The starting design is a 92-residue minibinder against an Asp23/Gls24 family envelope stress response protein from Bacillota.

Target sequence: MPNKIISKDGTITITKDVIADIAGAATIECYGIVGMATQTLQDSLFQLIGTESLNKGISVKTKDDKISIDLYILVSYGTKISVVAQNIIENVRYKVEKLTGVGIEKINVIVQGVRTID

Starting design: SLLEELLELAEKYDKAEEALKEEAKRLGIKASNGLIYFEKGGKVVNALDEVIKESKNEEAKEIAKEAKKIFDEYMKKSVELQKRMREERRRQ

Here is the predicted structure of the unmutated complex.
Amino acid sequence: MPNKIISKDGTITITKDVIADIAGAATIECYGIVGMATQTLQDSLFQLIGTESLNKGISVKTKDDKISIDLYILVSYGTKISVVAQNIIENVRYKVEKLTGVGIEKINVIVQGVRTID
Amino acid sequence: SLLEELLELAEKYDKAEEALKEEAKRLGIKASNGLIYFEKGGKVVNALDEVIKESKNEEAKEIAKEAKKIFDEYMKKSVELQKRMREERRRQ
Repeated sequence: MPNKIISKDGTITITKDVIADIAGAATIECYGIVGMATQTLQDSLFQLIGTESLNKGISVKTKDDKISIDLYILVSYGTKISVVAQNIIENVRYKVEKLTGVGIEKINVIVQGVRTID
Repeated sequence: SLLEELLELAEKYDKAEEALKEEAKRLGIKASNGLIYFEKGGKVVNALDEVIKESKNEEAKEIAKEAKKIFDEYMKKSVELQKRMREERRRQ
């Protein structure tokens, strides 16, 4: 179900795909993120060892006028994962709420693995 | 093989998370096949740490502690596999 925003100029409908795109962009711009993962450890492992993923690791669920977002990520080795997750939650909440006006009920950051360099 | 070990660790982690599903639900946290972070009381917390801290079910606490160890081992072996794969490509 799309979320709706009503303004003095009319009604704007926000789809889950738009919310997912905003959340994804806000996630990948954060320090320590290698990219979005797939939604299983096994598939994320194959993604890490050279197999490209065809799926984005973003799940958006809506309930009334609120949304819940699950973000499946790969992080850079050597980063503090809890700090990376905190920054993602803060940035995603800010960007999605600012750009859409839709309230976020919950954001889960799910770490599926780490990537090393060299 | 290292890949087989990683697949086994991933399966063990999934089973541990499934075993925690009902206690996680009772505590209001998501159980998933990865290491979960979420906001609670203005702070970002780890789901397994929350089970260990908040659960009154001692079996659930032990499963959560084991899940943390499994995920740590999974991540370490994943790094090793990535290094081996890079070495094999260099020989070609």

The binder lays its first strand alongside a target strand, with backbone hydrogen bonds from Leu35 to the target's Val111 and from Tyr37 to the target's Val109. Its first helix covers a hydrophobic patch formed by the target's Leu41, Leu45 and Phe46. Its third helix reaches the same region and continues along the target's C-terminal tail, from Val114 to Asp118. All structures and binding effects here are predictions from modelled interfaces, and none has been measured.

## Val44Leu

Val44, on the binder's second strand, rests against Gln86 and Ile89 of a target helix. With leucine in its place, predicted binding is much weaker than for the starting design.

Leu44 keeps the target's Gln86 but trades Ile89 for Ser82, and the binder's Tyr37 loses its packing on the target's Val111. The longer side chain probably fits poorly here and disturbs its neighbour, a cost that a distant new salt bridge to the target's Asp118 does not repay. Val44 stays.

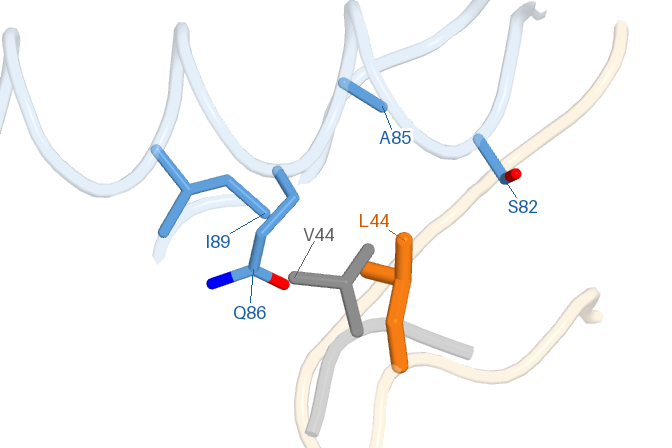
Val44Leu beside the target's Ser82, Ala85, Gln86 and Ile89, with the old side chain in gray, the new one in orange and target residues in blue. Only one of the repeated predictions is pictured each time, with dashes for its possible hydrogen bonds; some don't hold up in repeat predictions, and the text doesn't count them.

## Ser32Ala

Ser32 lies in the loop before the binder's first strand, just grazing the target's Tyr72 and Ile110. The alanine design is predicted to bind better and becomes the running best.

Ala32 is in similarly light contact, while the binder's Asn33 gives up a hydrogen bond to the target's Gln39 and gains a backbone one to Gln112. A methyl group may suit these largely nonpolar neighbours better than a hydroxyl does.

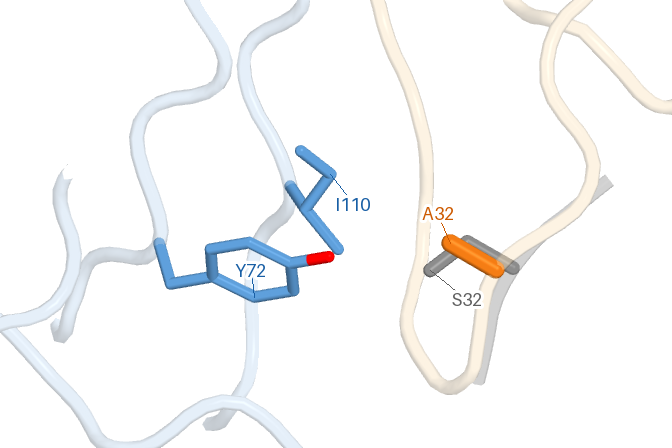
Ser32Ala with the target's Tyr72 and Ile110.

## Gly34Ser

Gly34, in the same binder loop, lightly touches the target's Leu41, Ile110, Val111 and Gln112. Serine here makes the design much less likely to bind, by the model, and is dropped.

The model cannot place this binder reliably, so there are no new contacts to interpret. The site may have no room for a side chain, or the loop may need backbone angles that only glycine adopts easily.

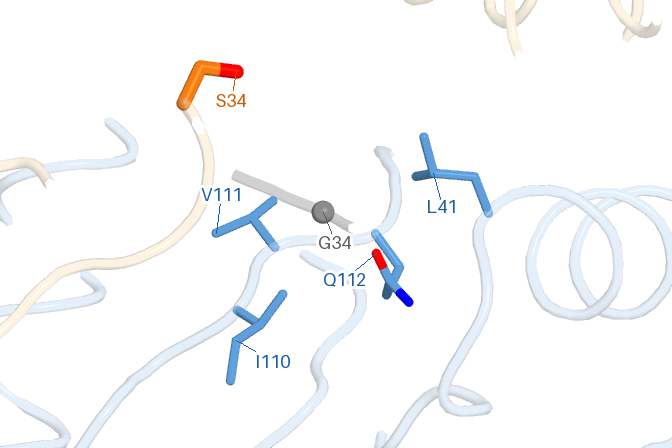
Gly34Ser laid onto the earlier design's pose, with the target's Leu41, Ile110, Val111 and Gln112.

## Tyr74Arg

Tyr74, on the binder's third helix, lies against the target's Leu41 and hydrogen bonds to its backbone. The arginine design ranks far lower than the running best, so tyrosine is retained.

Arg74 bonds to the backbone of the target's Gln112 instead. The binder shifts, and its Leu6 and Leu7 come away from the target's Gln42, Leu45 and Phe46. A flexible, charged side chain seems a poor substitute for a ring against this hydrophobic patch.

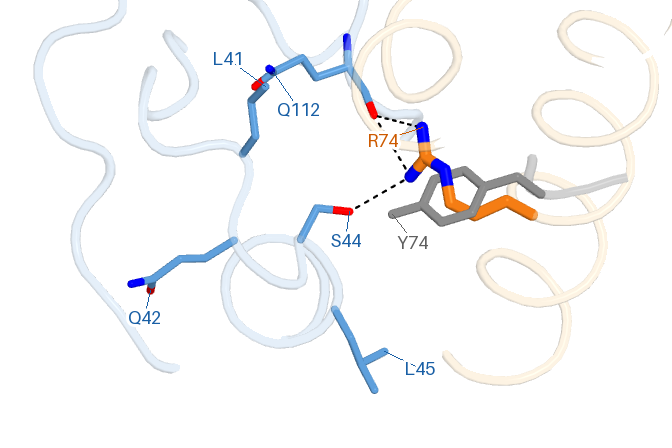
Tyr74Arg with the target's Leu41, Gln42, Ser44, Leu45 and Gln112.

## Gly34Trp

This mutation puts the largest side chain at the binder's Gly34, close to the target's Leu41 and Ile110 to Gln112. It is predicted to diminish binding sharply, and glycine remains.

Again, no trustworthy placement emerges. A small polar residue and a large aromatic one both fare badly, which suggests that having a side chain at all is the problem.

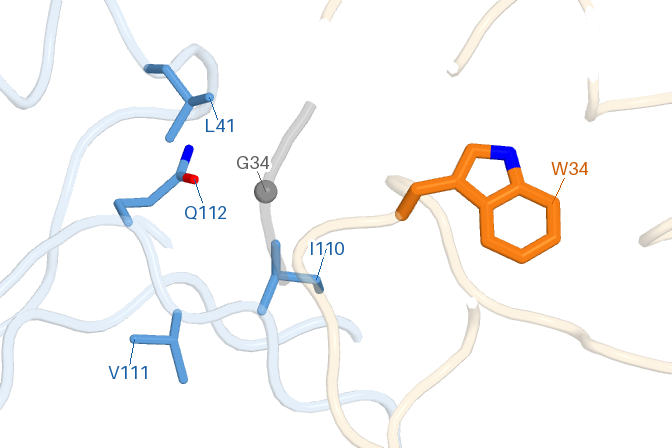
Gly34Trp overlaid on the earlier design's pose, with the target's Leu41, Ile110, Val111 and Gln112.

## Leu7Gln

Leu7, on the binder's first helix, presses against the target's Gln42 and Phe46. Glutamine is predicted to boost binding and joins Ala32 in the running best.

Gln7 only brushes those residues, so the contacts do not explain the gain. The position may be exposed enough at the rim of the patch to favor a polar side chain.

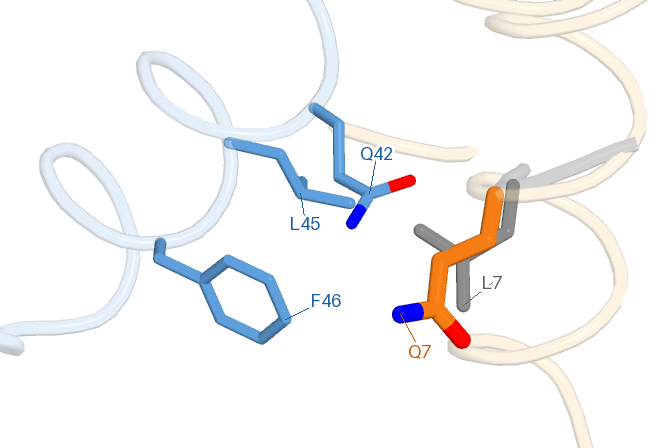
Leu7Gln with the target's Gln42, Leu45 and Phe46.

## Met85Leu

Met85, toward the end of the binder's third helix, sits against the target's Ile49. With leucine, predicted binding is essentially unchanged, and the mutation is not carried forward.

Leu85 covers the same residue, and the binder's Arg89 adds a hydrogen bond to its backbone without evident benefit. Either hydrophobic side chain appears adequate.

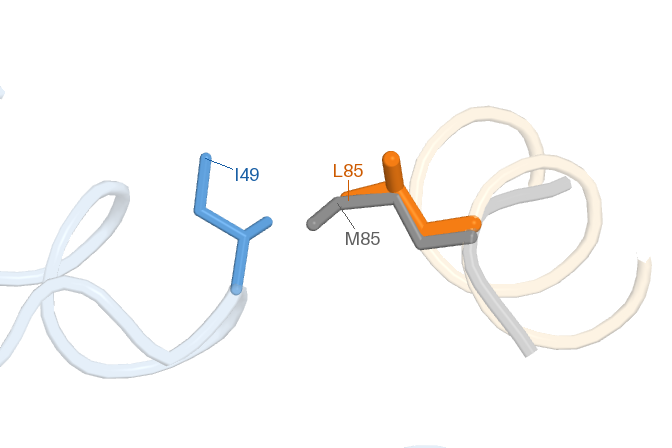
Met85Leu with the target's Ile49.

## Leu35Ile

Leu35, on the binder's first strand, pairs with the target's Val111 through a backbone hydrogen bond. The isoleucine design is predicted to bind much worse and is set aside.

The backbone bond survives, but the binder's Asn33 loses its packing on the target's Thr40 and Leu41. Isoleucine branches right next to the backbone, which may crowd the preceding loop out of position.

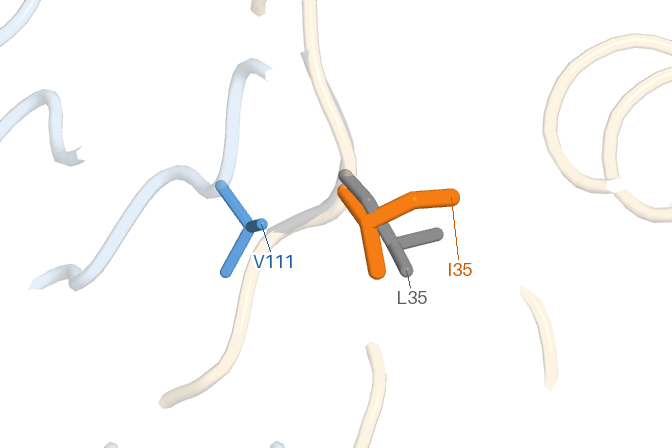
Leu35Ile with the target's Val111.

## Ser78Val

Ser78, on the binder's third helix, makes glancing contact with the target's Leu45, Leu48 and Val114. Valine ranks far lower, leaving the running best as it is.

Despite the hydrophobic surroundings, Val78 only skims the target's Leu48 and Val114. Further along the helix, Gln82 and Arg86 both lose their hydrogen bonds to the backbone of the target's Thr116. The branched side chain may wedge the helix away from the tail.

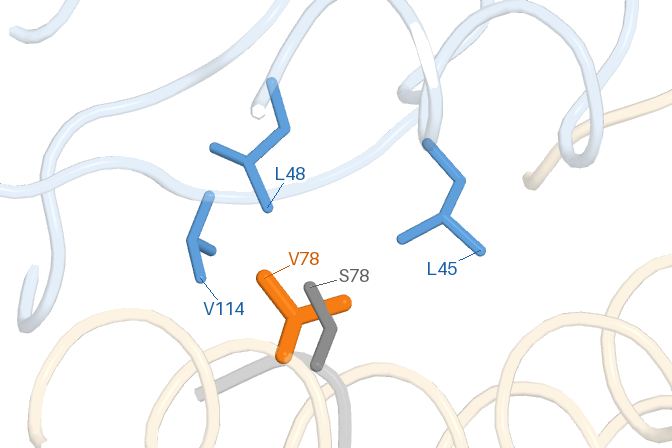
Ser78Val with the target's Leu45, Leu48 and Val114.

## Gln82Leu

Gln82, a turn further along that binder helix, hydrogen bonds to the backbone of the target's Val114 and Thr116. Predicted binding is far weaker with leucine, so glutamine stays.

The model finds no dependable arrangement for the complex. Leucine is similar in size but cannot supply the amide's hydrogen bonds, which probably help anchor the target's tail.

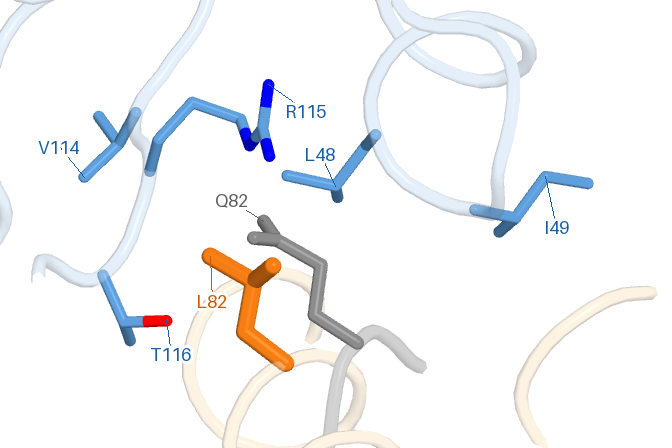
Gln82Leu with the target's Leu48, Ile49, Val114, Arg115 and Thr116.

## Lys30Tyr

Lys30, in the binder's loop, lies across the target's Asp70 and Asn108 and forms a salt bridge with Asp70. The tyrosine design is less likely to bind, by the model, and is not kept.

Tyr30 touches both residues but offers Asp70 only a neutral hydrogen bond. The binder's Ala32, Asn33 and Phe38 also lose packing against the target. Both the missing charge and the ring's bulk could contribute.

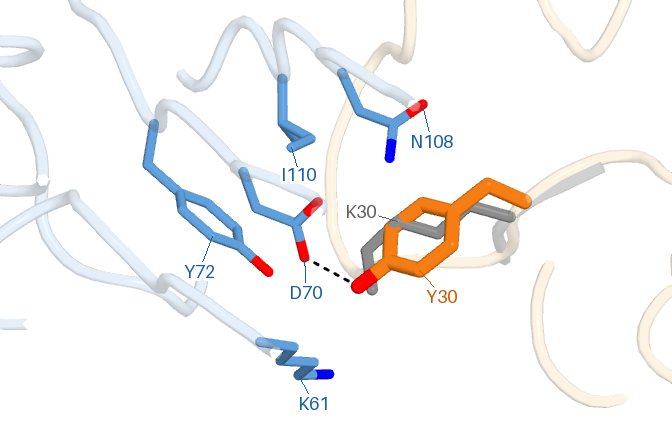
Lys30Tyr with the target's Lys61, Asp70, Tyr72, Asn108 and Ile110.

## Leu35Ala

This design shortens the binder's Leu35, whose backbone bonds to the target's Val111. It ranks about level with the running best, which keeps leucine.

Ala35 preserves the strand pairing, with small gains and losses elsewhere. The position seems to contribute mainly through its backbone. Since alanine is tolerated, isoleucine's penalty more likely comes from its shape than from any lost leucine contact.

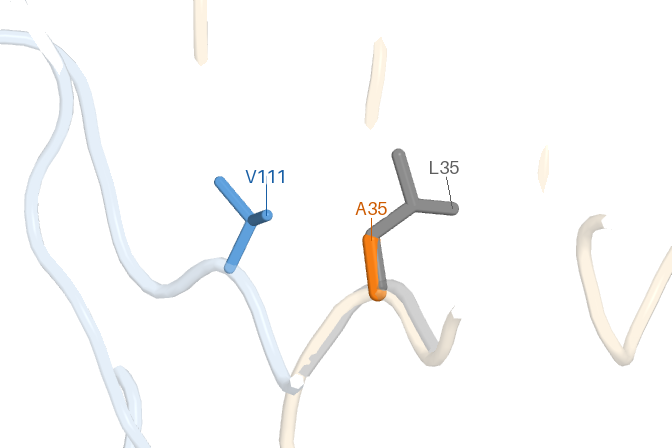
Leu35Ala with the target's Val111.

## Arg86Ile

Arg86, on the binder's third helix, hydrogen bonds to the backbone and side chain of the target's Thr116 and lies against Asp118. Isoleucine is predicted to diminish binding, and arginine is retained.

Ile86 still touches the target's Asp118 but makes no bonds to Thr116. This polar, acidic end of the tail probably suits a long, positively charged hydrogen bond donor better.

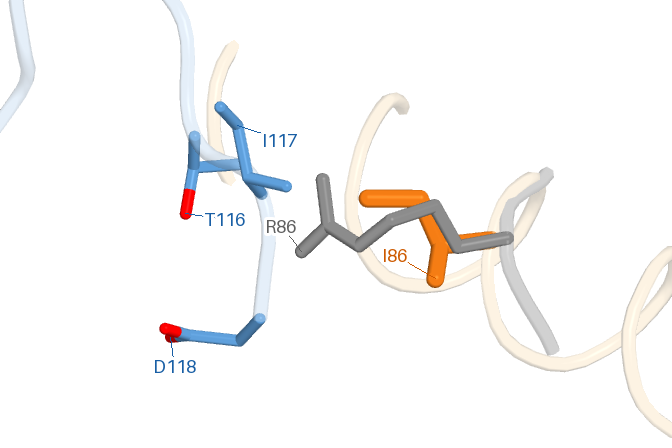
Arg86Ile with the target's Thr116, Ile117 and Asp118.

## Ala10Thr

Ala10, on the binder's first helix, sits against the target's Leu41. With threonine the design is predicted to bind better, making it the new running best.

Thr10 reaches the target's Gln42 as well as Leu41. The binder's Leu3 and Phe71 gain packing on the target's Ile49 and Val111, respectively, and Asn33 replaces Tyr74 as the partner for the Leu41 backbone, although the binder's Leu81 leaves Ile49. The modest extra bulk plausibly fills space and lets the helices settle more closely.

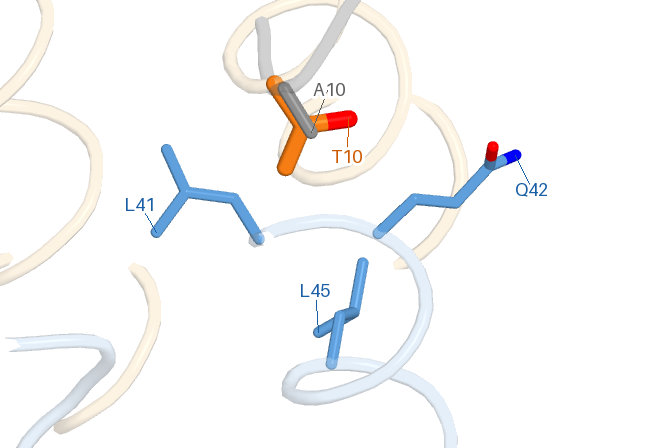
Ala10Thr with the target's Leu41, Gln42 and Leu45.

## Tyr37Phe

Tyr37, on the binder's first strand, pairs with the backbone of the target's Val109 and nestles among Ile81, Ser82, Ala85 and Val111. Removing its hydroxyl gives weaker predicted binding, so tyrosine stays.

Phe37 keeps all of these contacts, leaving no direct explanation for the drop. The effect may be indirect, since the binder's Asn33 loses its hold on the target's Thr40 and Leu41, though helix packing increases elsewhere.

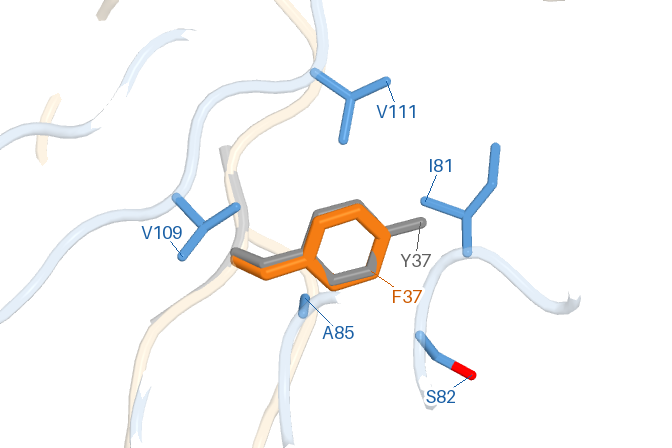
Tyr37Phe with the target's Ile81, Ser82, Ala85, Val109 and Val111.

## Glu39Pro

Glu39, further along that binder strand, touches the target's Ile89 and forms a salt bridge with Arg93. The proline design ranks lower and is not carried forward.

Pro39 retains the Ile89 contact but loses the salt bridge, and the binder's Gly28, Ala32 and Ile36 lose contacts along the target's strand. Proline's rigid backbone may distort the binder's strand, adding to the cost of the lost charge.

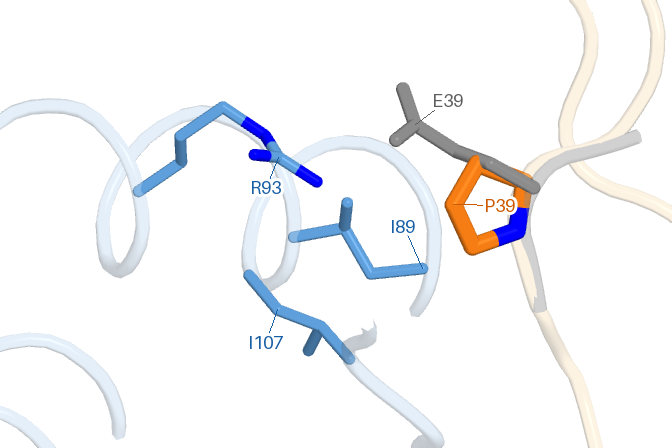
Glu39Pro with the target's Ile89, Arg93 and Ile107.

## The resulting design

The best design overall carries Leu7Gln + Ala10Thr + Ser32Ala. It is predicted to bind much better than the starting design, and its interface is modelled with confidence.

Final sequence: SLLEELQELTEKYDKAEEALKEEAKRLGIKAANGLIYFEKGGKVVNALDEVIKESKNEEAKEIAKEAKKIFDEYMKKSVELQKRMREERRRQ

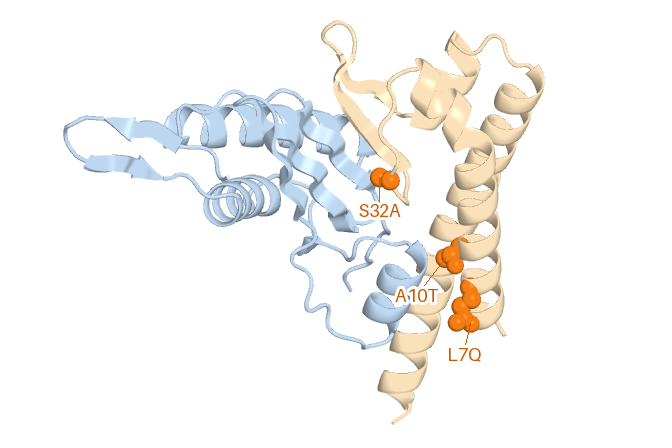
The whole final complex, with the target in pale blue, the binder in pale orange and the side chains that differ from the start as orange spheres.

## What this target wants

The predictions favor a binder strand paired with the target's Val109 and Val111, entered through glycine at binder position 34. Leucine or alanine suits position 35, tyrosine suits 37, and valine at 44 fits the neighbouring target helix. On either side, the binder's Lys30 and Glu39 supply opposite charges for the target's Asp70 and Arg93.

Over the target's hydrophobic helical patch, the model prefers tyrosine at binder position 74 and accepts methionine or leucine at 85. Along the tail, it favors hydrogen bond donors, namely the binder's Gln82 and Arg86. The predicted gains come from modest changes around this framework: glutamine at 7, threonine at 10 and alanine at 32.

The predictions argue against a side chain at binder position 34, early branching at 35 or 78, extra length at 44, proline at 39, and nonpolar replacements for the residues that bond to the target's tail.